# Designing a nanobody against an Actinoplanes PEGA domain

The target is a PEGA domain-containing protein from Actinoplanes, possibly just one domain of it: MTVIATLLVEGPPRSLAVLARAFTITVDGQVKGKVRAGRRLALALPPGAHSVQARDGVQAGPPLPVRLGPGLTTRIRVNRDGAGRPHLTETGPG

The starting nanobody: EVQLVESGGGLVQAGGSLRLSCVASGITLGGRFLAWYRQPPGNERDWVATIFRSGTYYADSVKGRFTVSRDNAKNTLYLQMNSLEPEDTATYYCWDYEDNIWGQGTLVTVSS

Numbering runs sequentially along each chain, without an antibody numbering scheme. The site centres on the target's G61–P65 stretch, three prolines included, with S51, R55 and R85 nearby. The nanobody's CDR loops and framework W47 lie against it, while its D46 and D60 form salt bridges with target R85 and R55, respectively.

Every structure and binding effect here is computed, not measured. Changes are always to the nanobody, and each variant is compared with the working design, the best so far.

## CDR1, CDR3 and their neighbours

Problem: In CDR1, F33 rests on target P63, L64 and P65; CDR3's D99 has no steady contact. Label F33W/D99G as a predicted binding gain, loss or neutral.

Solution: A large loss. No reliable complex emerges, so contacts cannot show which change is responsible.

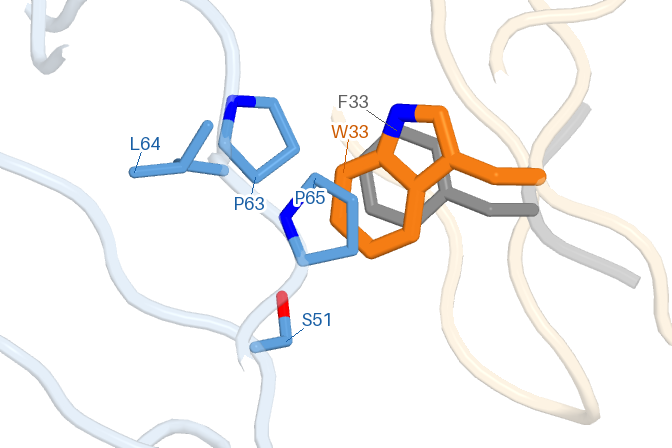
F33W beside target S51 and P63–P65, with the old side chain gray, the new orange and the target blue. The close-ups each come from a single predicted structure, whose polar contacts are dashed; the text follows the consensus of the predictions, so the two can differ.

Problem: F33 shares target P65 with Y97 of CDR3. True or false: F33L/Y97V strengthens predicted binding.

Solution: False; it weakens greatly, and the pose becomes uncertain. Aromatic faces stack well on proline, so removing both probably costs packing.

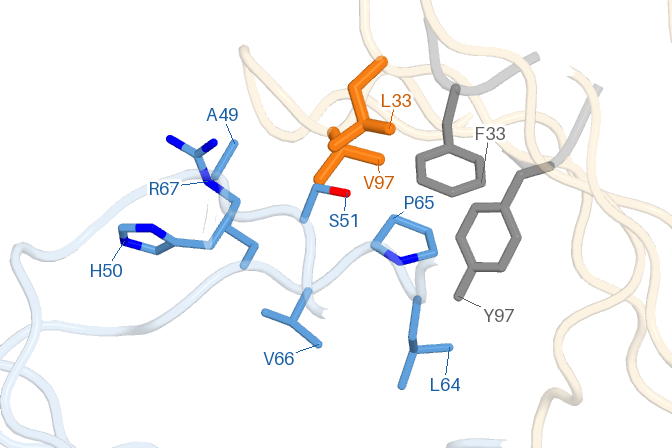
F33L/Y97V near target S51, L64 and P65.

Problem: CDR2's R53 grazes target A49, and Y97 touches P65. Is R53D/Y97H predicted to hold the target more tightly?

Solution: Seemingly yes, much more, and it becomes the working design. H97 keeps the P65 contact; D53 has no steady partner. Framework E44 gains target G82, and D46 gains A83 while approaching like-charged D81. D60 loses its hydrogen bond to the backbone of target A60. The nanobody may sit slightly differently, but neither change can be credited alone.

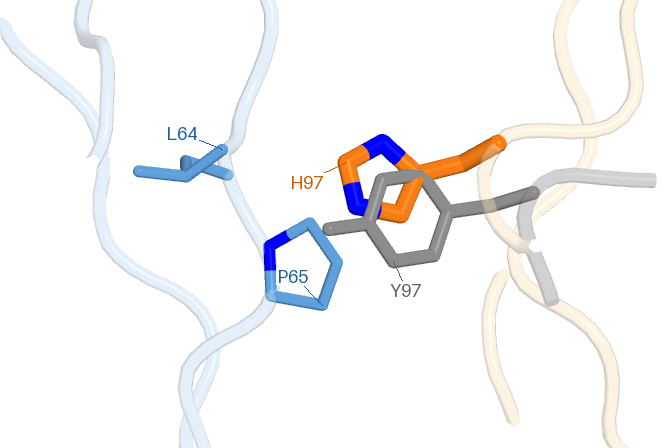
Y97H beside target L64 and P65.

Problem: CDR2's A59 brushes target R85, and H97 lies on P65. Does A59T/H97Y improve predicted recognition?

Solution: No, recognition worsens sharply. Y97 touches both L64 and P65, but T59 has no steady contact and D46 loses target A83. Histidine may fit better, or threonine may be at fault.

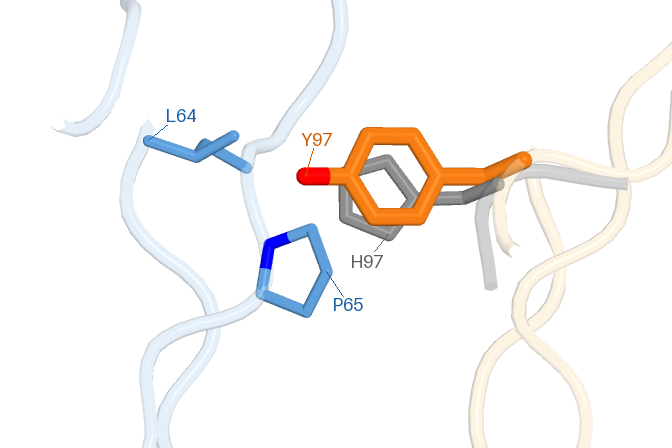
H97Y beside target L64 and P65.

## Around target P63

Problem: F33 covers target P63–P65, while CDR2's Y57 touches P63 and hydrogen-bonds to S51. Is F33R/Y57D a predicted improvement on the working design?

Solution: No, a long step backward, with no dependable pose. Charged side chains are probably poor substitutes for rings against nonpolar prolines.

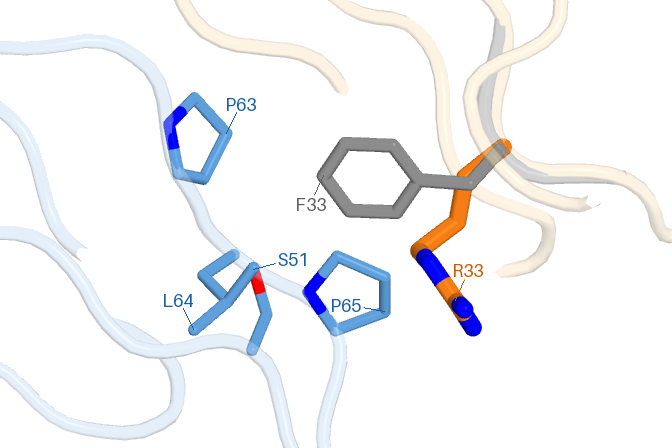
F33R near target S51 and P63–P65.

Problem: CDR2's T50 joins F33 on target P63, and F52 skims S51. Label F33M/T50S/F52N as a predicted gain, loss or neutral.

Solution: A large loss; the complex is unresolved. Giving up F33's ring and T50's methyl group plausibly thins the packing on P63.

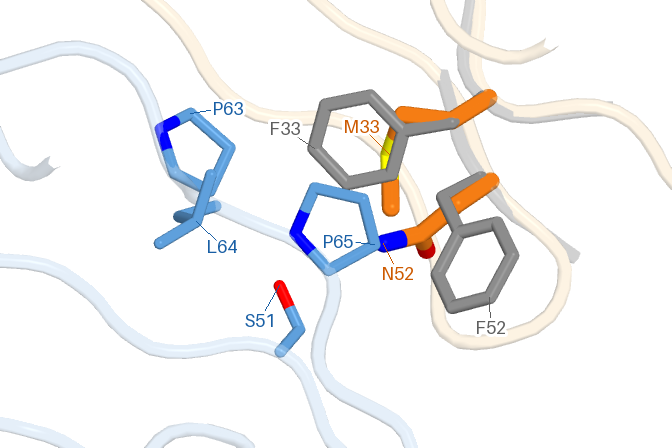
F33M/F52N near target S51 and P63–P65.

Problem: T50 meets target P63, and A59 only just reaches R85. True or false: T50M/A59W strengthens computed binding.

Solution: False; binding is much weaker, with no trustworthy placement. Both replacements are larger and may crowd the interface.

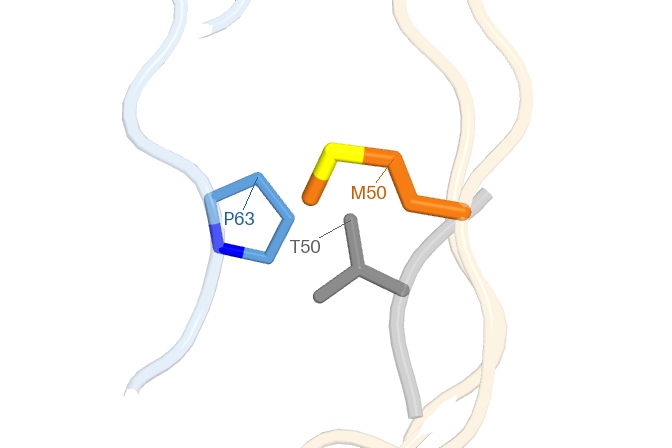
T50M beside target P63.

Problem: F33 spans target P63–P65, and H97 adjoins P65. Is F33Y/H97F expected to grip more tightly?

Solution: Seemingly not; its grip loosens drastically and its position is unclear. Aromatic character alone appears insufficient: the added hydroxyl or the lost histidine could matter.

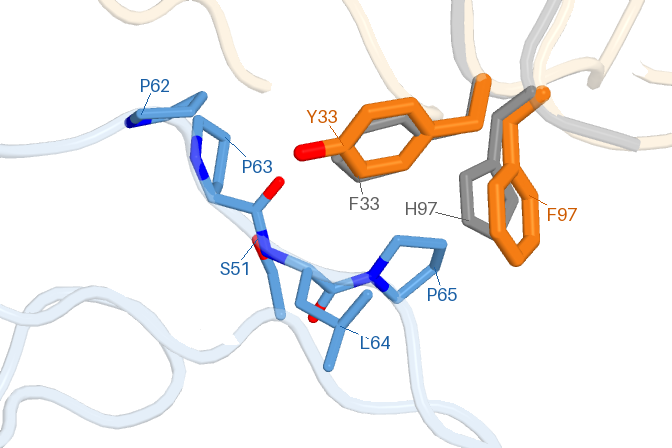
F33Y/H97F near target S51 and P62–P65.

Problem: F33 and Y57 share target P63, Y57 also bonds to S51, and A59 grazes R85. Does F33Y/Y57R/A59G improve modelled recognition?

Solution: No, it falls steeply, leaving no credible pose. F33Y again accompanies a loss, though trading Y57's ring for a charge could also explain it.

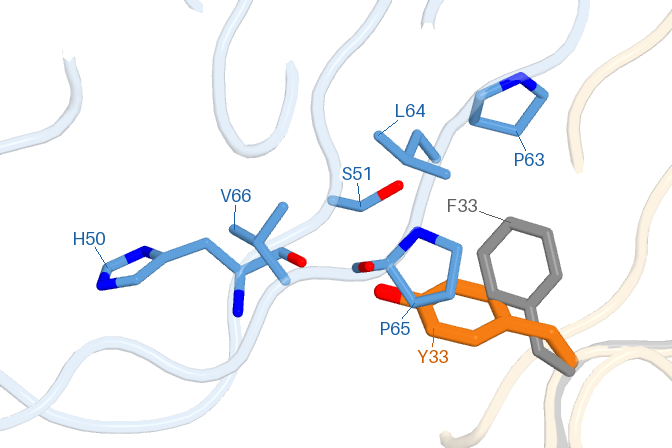
F33Y near target S51 and P63–P65.

Problem: T50 and Y57 contact target P63; Y57 bonds to S51, which F52 brushes. Is T50Y/F52Q/Y57H predicted to beat the working design?

Solution: No, it falls far behind and finds no settled position. Tyrosine may be too bulky at 50, though the other changes cloud that inference.

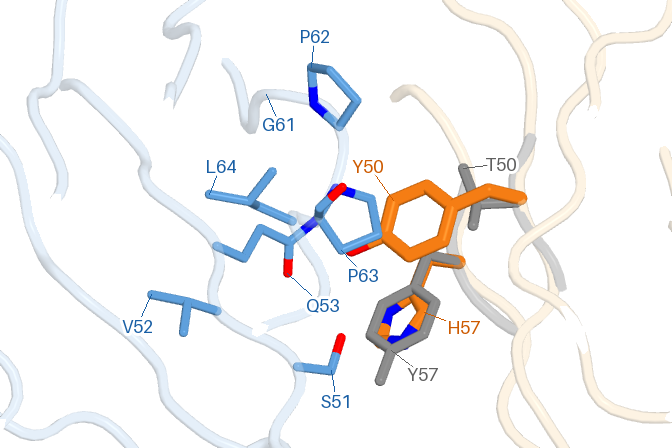
T50Y/Y57H near target S51, Q53 and P63.

## The CDR1 and CDR2 face

Problem: F33 sits against target P63–P65, while CDR2's G55 has no lasting contact. Label F33W/G55M as a predicted gain, loss or neutral.

Solution: A gain, carried forward as the working design. W33 touches S51, P63 and P65, Y57 gains target Q53, and M55 has no steady partner here. The broader ring may cover the site better, although M55 could contribute. F33W fared badly earlier, so its companions seem to matter.

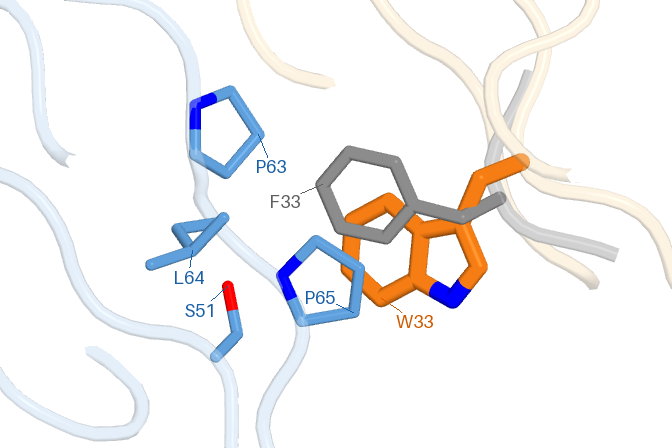
F33W beside target S51 and P63–P65.

Problem: Y57 bonds to target S51 and touches Q53 and P63; F52 and D99 lack steady contacts. True or false: F52N/Y57F/D99G strengthens predicted binding.

Solution: True, binding improves, and all three changes join the working design. F57 keeps only P63, W33 gains L64, and N52 and G99 have no steady partners. The S51 hydrogen bond appears dispensable, but the contacts do not clearly explain the gain.

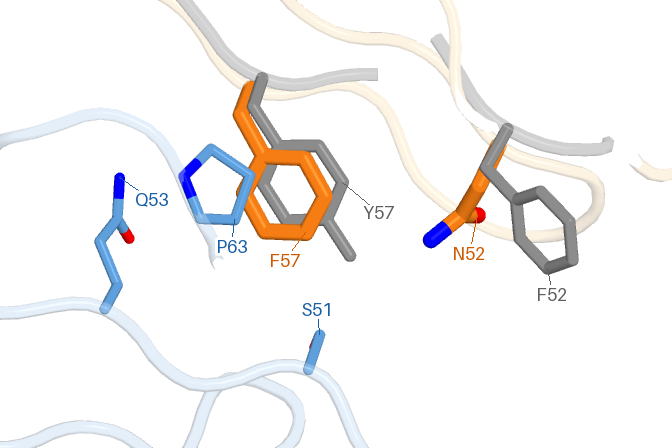
Y57F/F52N near target S51, Q53 and P63.

Problem: T50 and F57 press on target P63, and A59 skims R85. Is T50R/F57G/A59I modelled to hold on more tightly?

Solution: Seemingly not; its grip is far looser and its pose unreliable. Glycine removes a ring from P63, while arginine probably brings unwelcome bulk and charge.

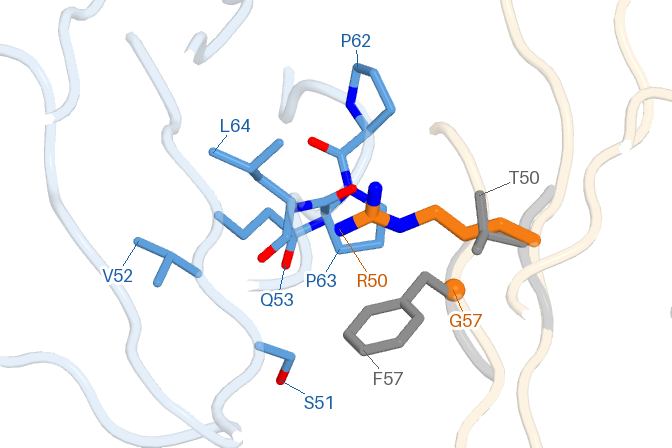
T50R/F57G near target S51, Q53 and P63.

Problem: W33 covers target S51 and P63–P65, with T50 and F57 also on P63. Does W33R/T50I/F57G improve computed recognition?

Solution: No, it worsens greatly, and no convincing complex forms. Isoleucine is nonpolar but probably cannot make up for two lost rings.

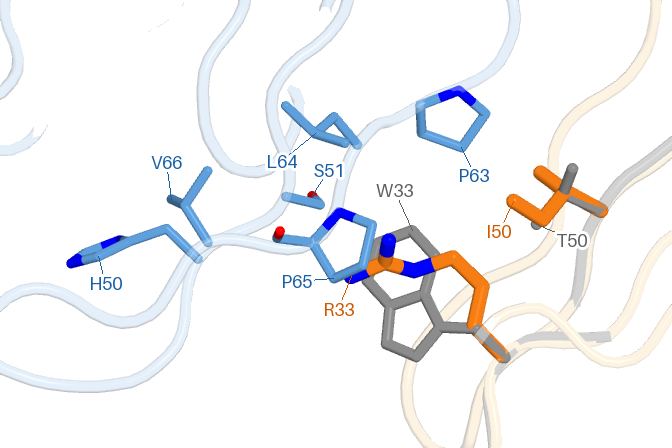
W33R/T50I near target S51 and P63–P65.

Problem: W33 lies across target S51 and P63–P65, and F57 meets P63. Is W33D/F57L a predicted advance on the working design?

Solution: No, a major setback, with the placement in doubt. Aspartate likely pays to shed water beside this nonpolar patch, and leucine offers no flat face.

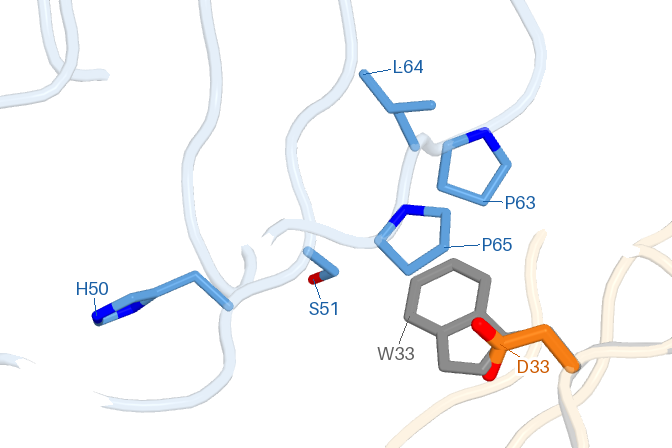
W33D near target S51 and P63–P65.

Problem: W33 touches target S51 and P63–P65; T50 touches P63. Label W33F/T50A as a predicted gain, loss or neutral.

Solution: A loss, though less severe. F33 retains only P63 and P65, and A50 still meets P63. N52 gains a hydrogen bond to target S51 and F57 reaches Q53, but these apparently cannot offset the two smaller side chains.

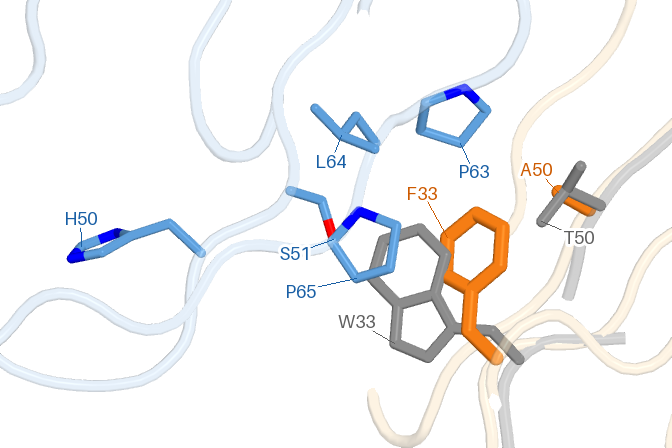
W33F/T50A beside target S51 and P63–P65.

Problem: T50 and F57 both rest against target P63. True or false: T50E/F57R strengthens predicted binding.

Solution: False; binding drops sharply, without a believable pose. Two charges probably suit the proline poorly, even though they are opposite.

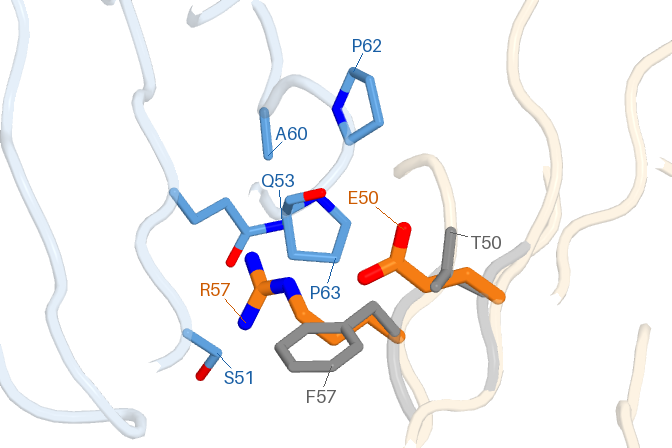
T50E/F57R near target S51, Q53 and P63.

## What this target wants

The best design carries F33W/F52N/R53D/G55M/Y57F/Y97H/D99G. Its modelled interface is confident, and it is predicted to bind far better than the start: EVQLVESGGGLVQAGGSLRLSCVASGITLGGRWLAWYRQPPGNERDWVATINDSMTFYADSVKGRFTVSRDNAKNTLYLQMNSLEPEDTATYYCWDHEGNIWGQGTLVTVSS

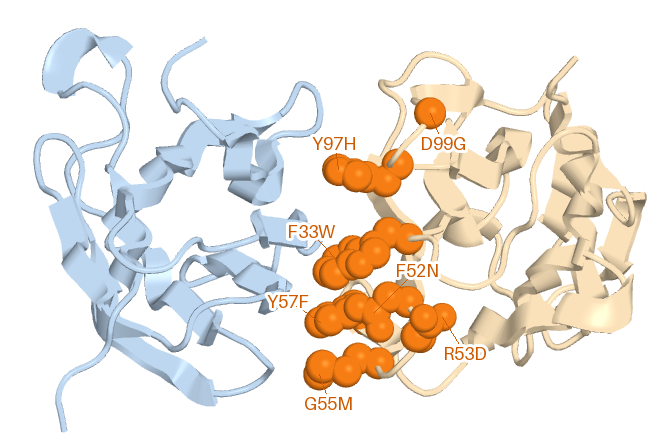
The final complex, with the target pale blue, the nanobody pale orange and changed side chains as orange spheres.

The predictions favor rings against the target's G61–P65 stretch: tryptophan at nanobody position 33, with phenylalanine also workable, phenylalanine or tyrosine at 57, and histidine at 97. Compact T50 completes the packing on target P63.

They also favor a design that retains framework W47 on target G61–P63 and R85, and the salt bridges from D46 to R85 and D60 to R55, though these positions were never varied. At the edges of the final model, nanobody M55 touches target D28, and E44 touches G82 and A83.

The predictions disfavor charge at 33, 50 or 57, bulk at 50, and losing the ring at 33 or 57. Every variant replacing A59 also fared badly. Because changes always came in groups, these preferences are inferences, and a change that loses in one combination can belong to a winner in another.